The target is a type II toxin-antitoxin system RelE/ParE family toxin from Chitinophagaceae.

Target sequence (residues unprefixed): MALEVILKKRFLNKLTKTLAYLEKEWTHEVAVGFLQKIERRLDQLSKQPYLGAPSSKVKNIRAILITKHNKMYYKVMGKYIFILNMYDTRINPSKNPY

Starting antibody Fv (chains H: and L:, each numbered sequentially): VH: QVQLQESGAEVMKPGASVKISCKATGYSITGPAMEWVKQRPGHGLEWIGEIDPDDGDIYYNEKFKGKATFTADTSSNTAYMQLSSLTSEDSAVYYCARNILSGAYWGQGTTLTVSS VL: DIELTQSPATLSVTPGDSVSLSCRASQSIDFNLHWYQQKSHESPRLLIKYAFQLISGIPSRFSGSGSGTDFTLSINSVETEDFGMYFCQQRYSDVITFGGGTKLEIK

Modelled complex:
Amino acid sequence: MALEVILKKRFLNKLTKTLAYLEKEWTHEVAVGFLQKIERRLDQLSKQPYLGAPSSKVKNIRAILITKHNKMYYKVMGKYIFILNMYDTRINPSKNPY
Amino acid sequence: QVQLQESGAEVMKPGASVKISCKATGYSITGPAMEWVKQRPGHGLEWIGEIDPDDGDIYYNEKFKGKATFTADTSSNTAYMQLSSLTSEDSAVYYCARNILSGAYWGQGTTLTVSS
Amino acid sequence: DIELTQSPATLSVTPGDSVSLSCRASQSIDFNLHWYQQKSHESPRLLIKYAFQLISGIPSRFSGSGSGTDFTLSINSVETEDFGMYFCQQRYSDVITFGGGTKLEIK
């Protein structure tokens, strides 16, 4: 049974900023491709909610790569998967709350 | 099946307050954020704001601060919007809607008529 | 606030015609533009998200294009159930806004 995916506002804001960055600094096609990668990961997680690795910092939070440079953080709650946020893998670990 | 059922039509006098309910069935309102939208003929659709009952975050369109107040009762699985100090400008259809990027479900709309 | 200007205000067509509806943003919103249909006495229904992504269950005669400030909703071979209002919505900024709408009506 596929779980229902819920996108939290912090994730949506981060996605909007990332797509804007890719559109400006790369190409429209790169930005669209990134969105498509997000959607493929969400579909995967809905079917296999435990694919992501557990966070070492926060209980019950998992991470999955979108790209080499971006991780998506989520939690599984009953029949829901809450997509909490997205962080660049190159940020200072102390600035990543997960 | 997911449904958002709003309270019935209201006829109110200027200066009164009204509380519109939006009861969810088929999912828990602690999942996705709930949005509120106003529709008047000739003025189109206006986003009032949203409430996330999971973490208690509330965001208002500045235009509606002081006019609208959002609450949610997770035990009854119901979101509420209160409109205060009603004027004829508040006459509209009001929708609750689940965030479109988490599945686009809309209430049937609540017609509010404010008349002297 | 980001203003969305839709044109034309009204579009009168015969079933079978193909049409294009325009939405113009007051600033770049990349492709964070979404299209809704609203039939008389009904709630809005999402047709397209992110300018071009057709929502599951929406007929393939609907399509969207554009990025930046100019966006188009196209309906290839209009059917009788397509008549109604069409709104664009942006979710680029913290304050979500809608266009004024285009009425698609039978000629």
């Amino acid at each position: 049974m596929a779980l229902e995916v819920i996108l939290k506002k912090r994730f949506l804001n981060k996605l909007t900023k990332t797509l804007a960055y890719l559109e400006k600094e790369w190409t429209h096609e790169v930005a669209v491709g990134f969105l498509q990668k997000i959607e493929r990961r969400l579909d995967q997680l809905s079917k296999q909610p435990y694919l992501g690795a557990p966070s070492s910092k926060v209980k019950n939070i998992r991470a999955i790569l979108i790209t080499k440079h971006n991780k998506m953080y989520y939690k599984v709650m009953g029949k829901y998967i809450f997509i909490l946020n997205m962080y660049d893998t190159r940020i200072n670990p102390s600035k990543n709350p997960y | 099946q997911v449904q958002l059922q709003e309270s019935g039509a209201e006829v109110m006098k200027p200066g009164a307050s009204v509380k519109i309910s939006c009861k969810a069935t088929g999912y828990s309102i602690t999942g996705p954020a709930m949005e509120w939208v106003k529709q008047r003929p000739g003025h189109g659709l206006e986003w009032i704001g949203e409430i996330d009952p999971d973490d208690g975050d509330i965001y208002y369109n500045e235009k509606f601060k002081g006019k609208a107040t959002f609450t949610a009762d997770t035990s009854s699985n119901t979101a509420y919007m209160q409109l205060s100090s009603l004027t004829s400008e508040d006459s509209a259809v009001y929708y609750c809607a689940r965030n479109i990027l988490s599945g686009a479900y809309w209430g049937q709309g609540t017609t509010l008529t404010v008349s002297s | 606030d980001i203003e969305l200007t839709q044109s034309p205000a009204t579009l009168s067509v015969t079933p079978g015609d193909s049409v294009s509806l325009s939405c113009r943003a007051s600033q770049s919103i990349d492709f964070n533009l979404h299209w809704y249909q609203q039939k008389s006495h009904e709630s809005p229904r999402l047709l397209i998200k992110y300018a071009f992504q057709l929502i599951s269950g929406i007929p393939s005669r609907f399509s969207g294009s554009g990025s930046g400030t100019d966006f188009t909703l196209s309906i290839n071979s209009v059917e009788t159930e397509d008549f109604g209002m069409y709104f664009c919505q942006q979710r680029y900024s913290d304050v979500i806004t809608f266009g004024g709408g285009t009425k698609l009506e039978i000629k």

All structures and outcomes here are expected from structure prediction rather than measured, and may not reflect real binding.

## Variant 1

What is the expected binding outcome of H:Y59S, L:Q53A and L:Y92F? Probably much weaker binding, so the starting design remains the parent sequence, the best so far. Originally, H:Y59 in CDR-H2 rests against K9, L:Q53 in CDR-L2 grazes L35 and E39, and L:Y92 in CDR-L3 lies on T16. The variant cannot be placed reliably, leaving the cause open.

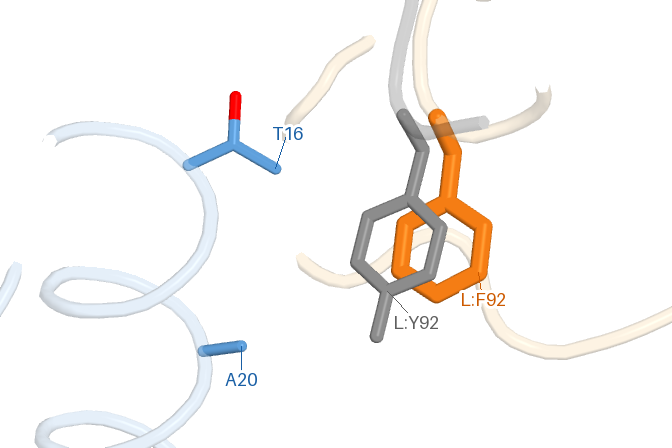
L:Y92F near T16 and A20, with the old side chain gray, the new one orange and target residues blue. Dashes in these pictures mark polar contacts in a single prediction; some don't hold up in repeat predictions, and the text doesn't count them.

## Variant 2

Do H:D52Y, H:S102T and L:F31Y sacrifice binding strength? Yes, predicted strength falls sharply, and the changes are dropped. In CDR-H2, H:Y52 trades a salt bridge with K8 for packing and backbone hydrogen bonds to L7 and K9. In CDR-H3, H:T102 loses serine's hydrogen bond to the L7 backbone. In CDR-L1, L:F31 nestles among helical L19, H28, A31, V32 and L35, whereas tyrosine holds only H28. Its hydroxyl may suit this largely nonpolar patch poorly.

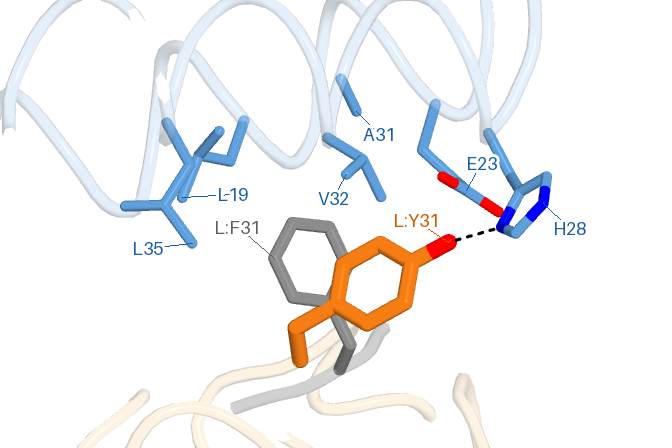
L:F31Y with L19, H28, V32 and L35.

## Variant 3

What verdict would you give H:G31I, L:F31W and L:R91K for binding the target? Strongly unfavourable; predicted binding drops, and the parent sequence stays. H:G31 in CDR-H1 only skims I6, K8 and F82, and L:R91 in CDR-L3 skims T16. Isoleucine and tryptophan add bulk that might crowd the interface, but no dependable pose emerges to show it.

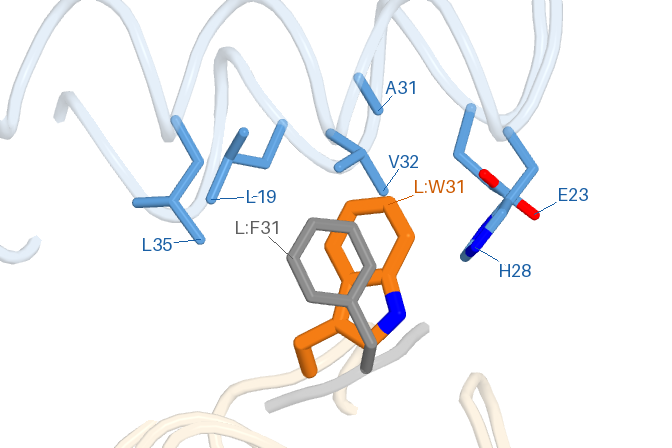
L:F31W with L19, H28, V32 and L35.

## Variant 4

Do H:G31L, H:R98Q and L:D30K compromise binding relative to the parent sequence? Yes, severely in the prediction, so none is kept. Glutamine cannot reproduce the salt bridge from H:R98 in CDR-H3 to E4. Lysine could relieve the repulsion between L:D30 in CDR-L1 and E23, but the variant's placement is too uncertain to tell.

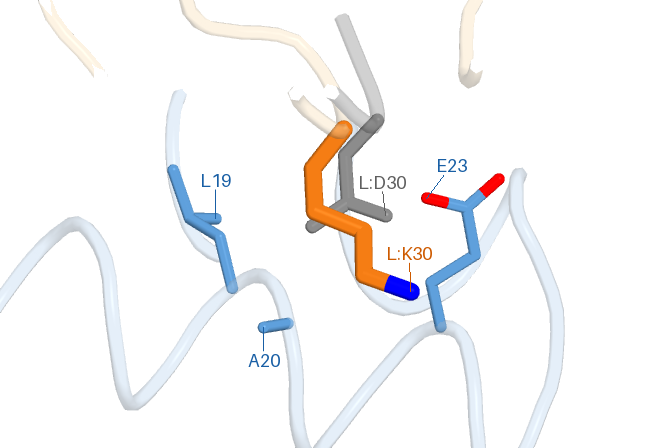
L:D30K beside L19, A20 and E23.

## Variant 5

Does the variant with H:D55N, L:F31R and L:R91I retain less affinity than the parent sequence? Yes, it is predicted to retain far less and is discarded. H:D55 in CDR-H2 and L:R91 only brush the target, so putting a charge into the nonpolar seat of L:F31 is the likeliest problem. No reliable pose is available to confirm this.

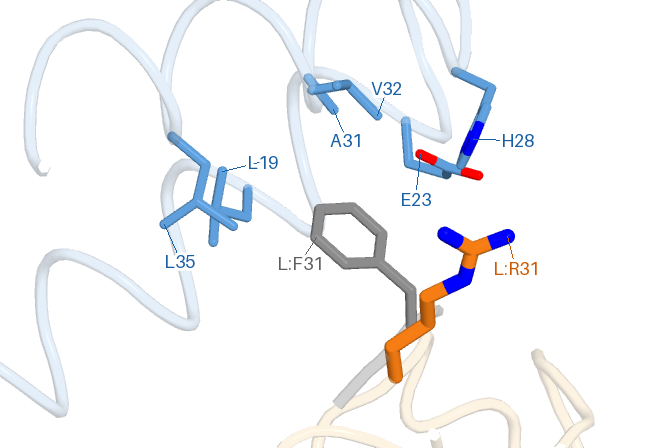
L:F31R with L19, E23, H28 and L35.

## Variant 6

What is the expected binding outcome of H:S28N, L:N32G and L:Y50F? Probably diminished binding, so the parent sequence stands. H:N28 in CDR-H1 keeps the backbone hydrogen bond with Y80, and L:F50 in CDR-L2 adds L15 to its packing on L35. Glycine, however, removes the hydrogen bond from L:N32 in CDR-L1 to T16, which may outweigh that gain.

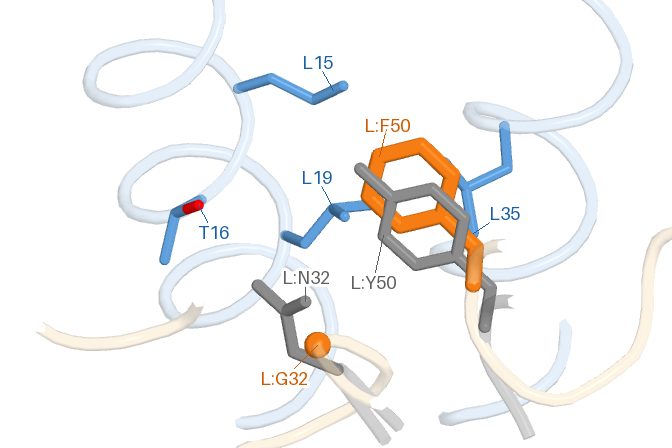
L:Y50F and L:N32G near L15, T16, L19 and L35.

## Variant 7

Do H:S28F, H:E50Y and L:D30S sacrifice binding strength? No, predicted strength improves, and this becomes the parent sequence. L:S30 still lies against A20 but replaces the like-charge pairing with a hydrogen bond to E23, which framework L:S67 now also bonds. That plausibly offsets the heavy-chain losses: H:F28 merely grazes Y80, and H:Y50 in CDR-H2 touches K9 without glutamate's salt bridge.

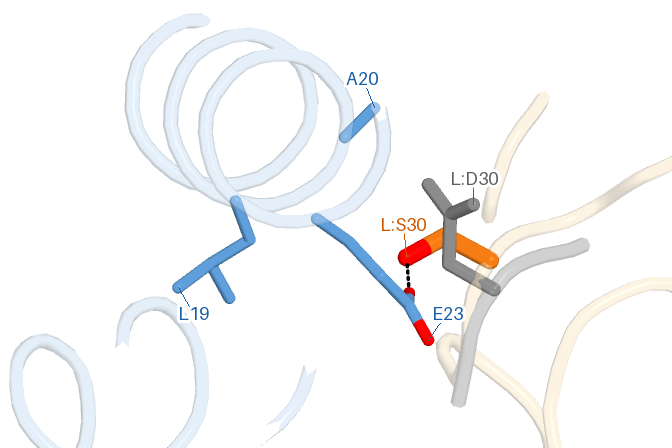
L:D30S beside L19, A20 and E23.

## Variant 8

What verdict would you give H:D54G and L:F31R? Very unfavourable; modelled binding plunges, and neither is kept. Glycine removes the salt bridge from H:D54 in CDR-H2 to K8, though H:D55 forms one instead. L:R31 pairs with E23 and hydrogen-bonds H28 but abandons L19, A31 and V32, while L:S30 loses its bond to E23. Polar contacts seem a poor substitute for the ring's packing.

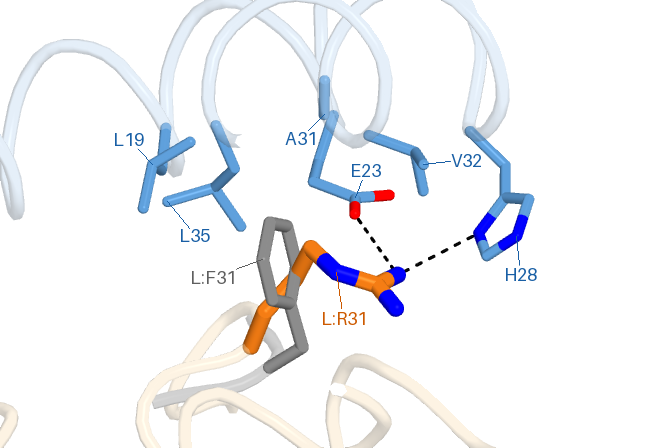
L:F31R with L19, E23, H28, A31 and V32.

## Variant 9

Do H:P32G, H:N99R and L:Y92F compromise binding relative to the parent sequence? No, they are a predicted improvement and are carried forward. H:G32 in CDR-H1 has less contact with I6 than proline, H:R99 in CDR-H3 loses a faint touch on L7, and L:F92 covers T16 and A20 as tyrosine does. These contacts do not explain the gain, though a new salt bridge from H:D55 to K8 may contribute. L:Y92F also appears in variant 1, so it is unlikely to explain that loss alone.

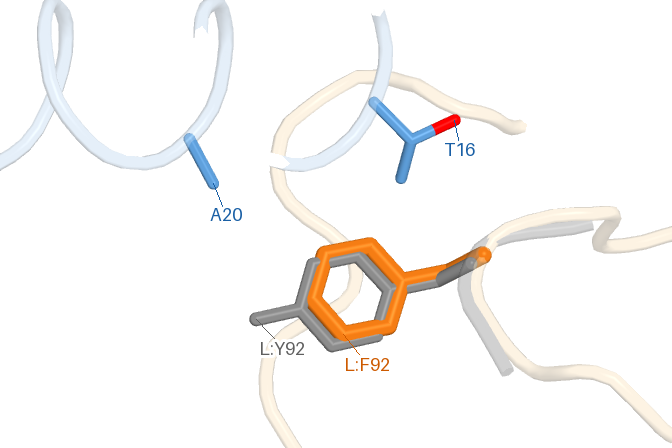
L:Y92F against T16 and A20.

## Variant 10

Does the variant with H:D52S, L:F52D and L:F92I retain less affinity than the parent sequence? Yes, far less is expected, and it is set aside. The changes remove an acid paired with K8, put a charge where L:F52 in CDR-L2 meets hydrophobic V32, and take the ring off T16 and A20. Any could matter, as the prediction settles on no clear pose.

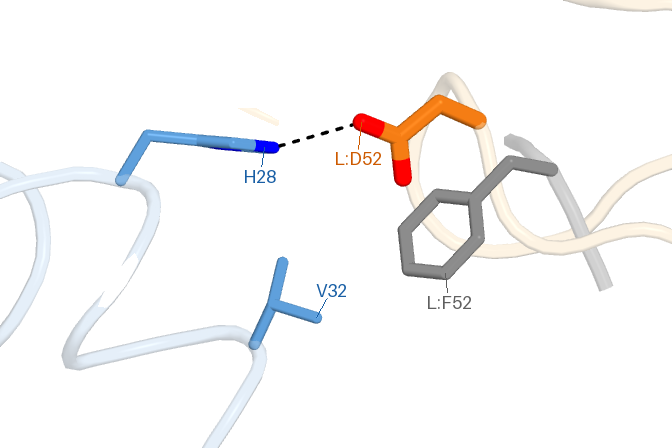
L:F52D near H28 and V32.

## Variant 11

What is the expected binding outcome of L:N32P, L:Y50H and L:F52W? Probably greatly diminished binding, leaving the parent sequence in place. L:H50 still meets L35 and L:W52 still meets V32, but L:P32 only brushes T16. As in variant 6, losing the hydrogen bond to T16 is a plausible cause, and proline may also strain the loop.

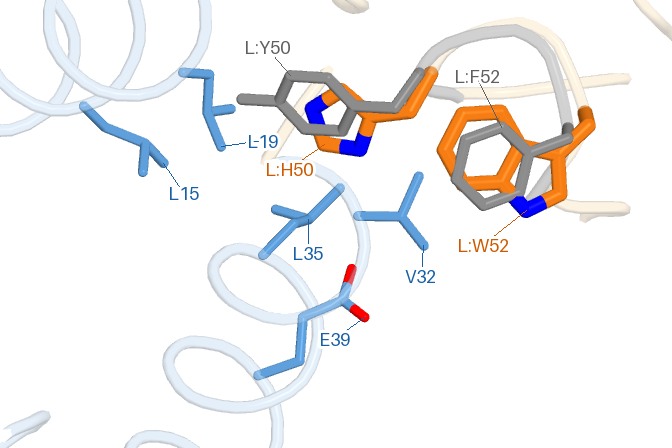
L:Y50H and L:F52W near L19, V32, L35 and E39.

## Variant 12

Do H:G31A and H:Y50E sacrifice binding strength? No, computed strength rises, and both enter the parent sequence. Alanine's methyl group turns glancing contact into packing on the strand residues I6 and Y80. H:E50 restores the starting residue and its salt bridge with K9, and L:F31 regains L35. Either change could account for the gain.

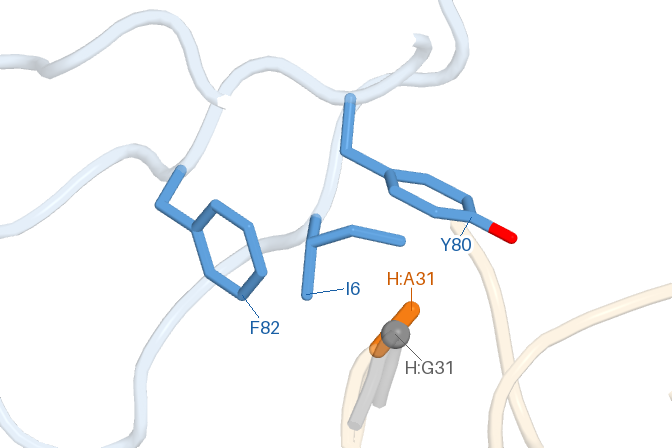
H:G31A beside I6, Y80 and F82.

## Variant 13

What verdict would you give L:F31Y and L:F92H? Decidedly unfavourable; expected binding falls steeply, so both are dropped. L:Y31 hydrogen-bonds H28 and touches E23 but leaves L19 and V32, and L:H92 keeps T16 but loses A20. L:S30 and L:S67 also lose their bonds to E23. More polar rings appear to fit this helical surface less well.

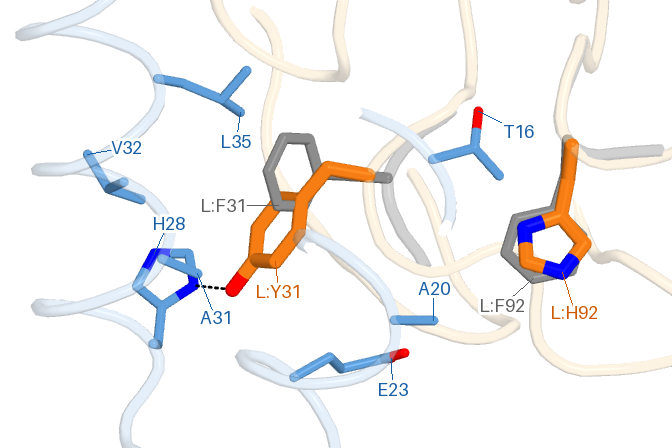
L:F31Y and L:F92H with T16, A20, E23, H28 and V32.

## Variant 14

Do H:T30A, H:R98N and L:F31P compromise binding relative to the parent sequence? Yes, heavily in the prediction, and none is adopted. H:N98 loses the salt bridge with E4, L:P31 keeps only L19 from the ring's patch, and the pose shifts. These losses probably matter more than H:A30 in CDR-H1 swapping a faint contact with F82 for one with K8.

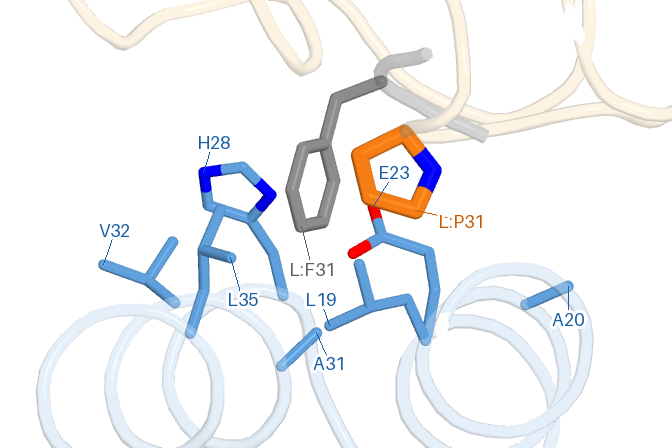
L:F31P with L19, H28, V32 and L35.

## Variant 15

Does the variant with H:T30A and H:D54R retain less affinity than the parent sequence? Yes, it is predicted to retain less and is not kept. H:A30 makes no lasting contact, and H:R54 leans on F82 instead of pairing with K8. Reversing the charge beside that lysine is the likelier cost.

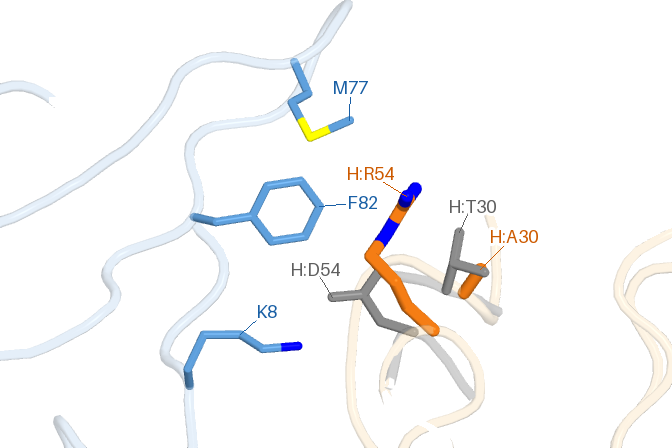
H:D54R and H:T30A near K8, M77 and F82.

## What the predictions favour

Variant 12 is the best overall, with a confidently modelled interface and much better predicted binding than the start. It carries H:S28F, H:G31A, H:P32G, H:N99R, L:D30S and L:Y92F.

Final sequence: VH: QVQLQESGAEVMKPGASVKISCKATGYFITAGAMEWVKQRPGHGLEWIGEIDPDDGDIYYNEKFKGKATFTADTSSNTAYMQLSSLTSEDSAVYYCARRILSGAYWGQGTTLTVSS VL: DIELTQSPATLSVTPGDSVSLSCRASQSISFNLHWYQQKSHESPRLLIKYAFQLISGIPSRFSGSGSGTDFTLSINSVETEDFGMYFCQQRFSDVITFGGGTKLEIK

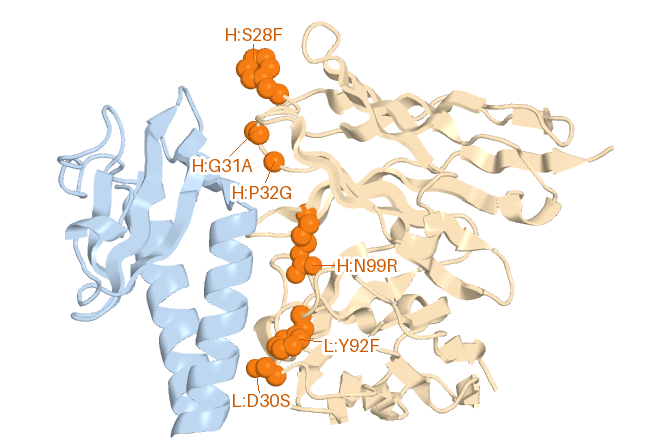
The final complex, with the target pale blue, the binder pale orange and side chains that differ from the start as orange spheres.

On the target's helices, the predictions favour phenylalanine at L:31 and aromatic rings at L:50, L:52 and L:92, covering L19, A20, V32 and L35. Neutral hydrogen-bonding residues suit T16 (L:N32) and E23 (L:S30 and L:S67). On the strands, small H:A31 fits against I6 and Y80, with H:F28 also resting on Y80.

The favoured charges are complementary: acids at H:52, H:54 and H:55 for K8 in its loop, H:E50 for K9, H:R98 for E4 and framework L:K49 for E39.

The predictions argue against replacing L:F31, losing the bond to T16, removing the partners of K8 or E4, and placing an acid beside E23. Because every variant combines changes, these preferences remain inferences.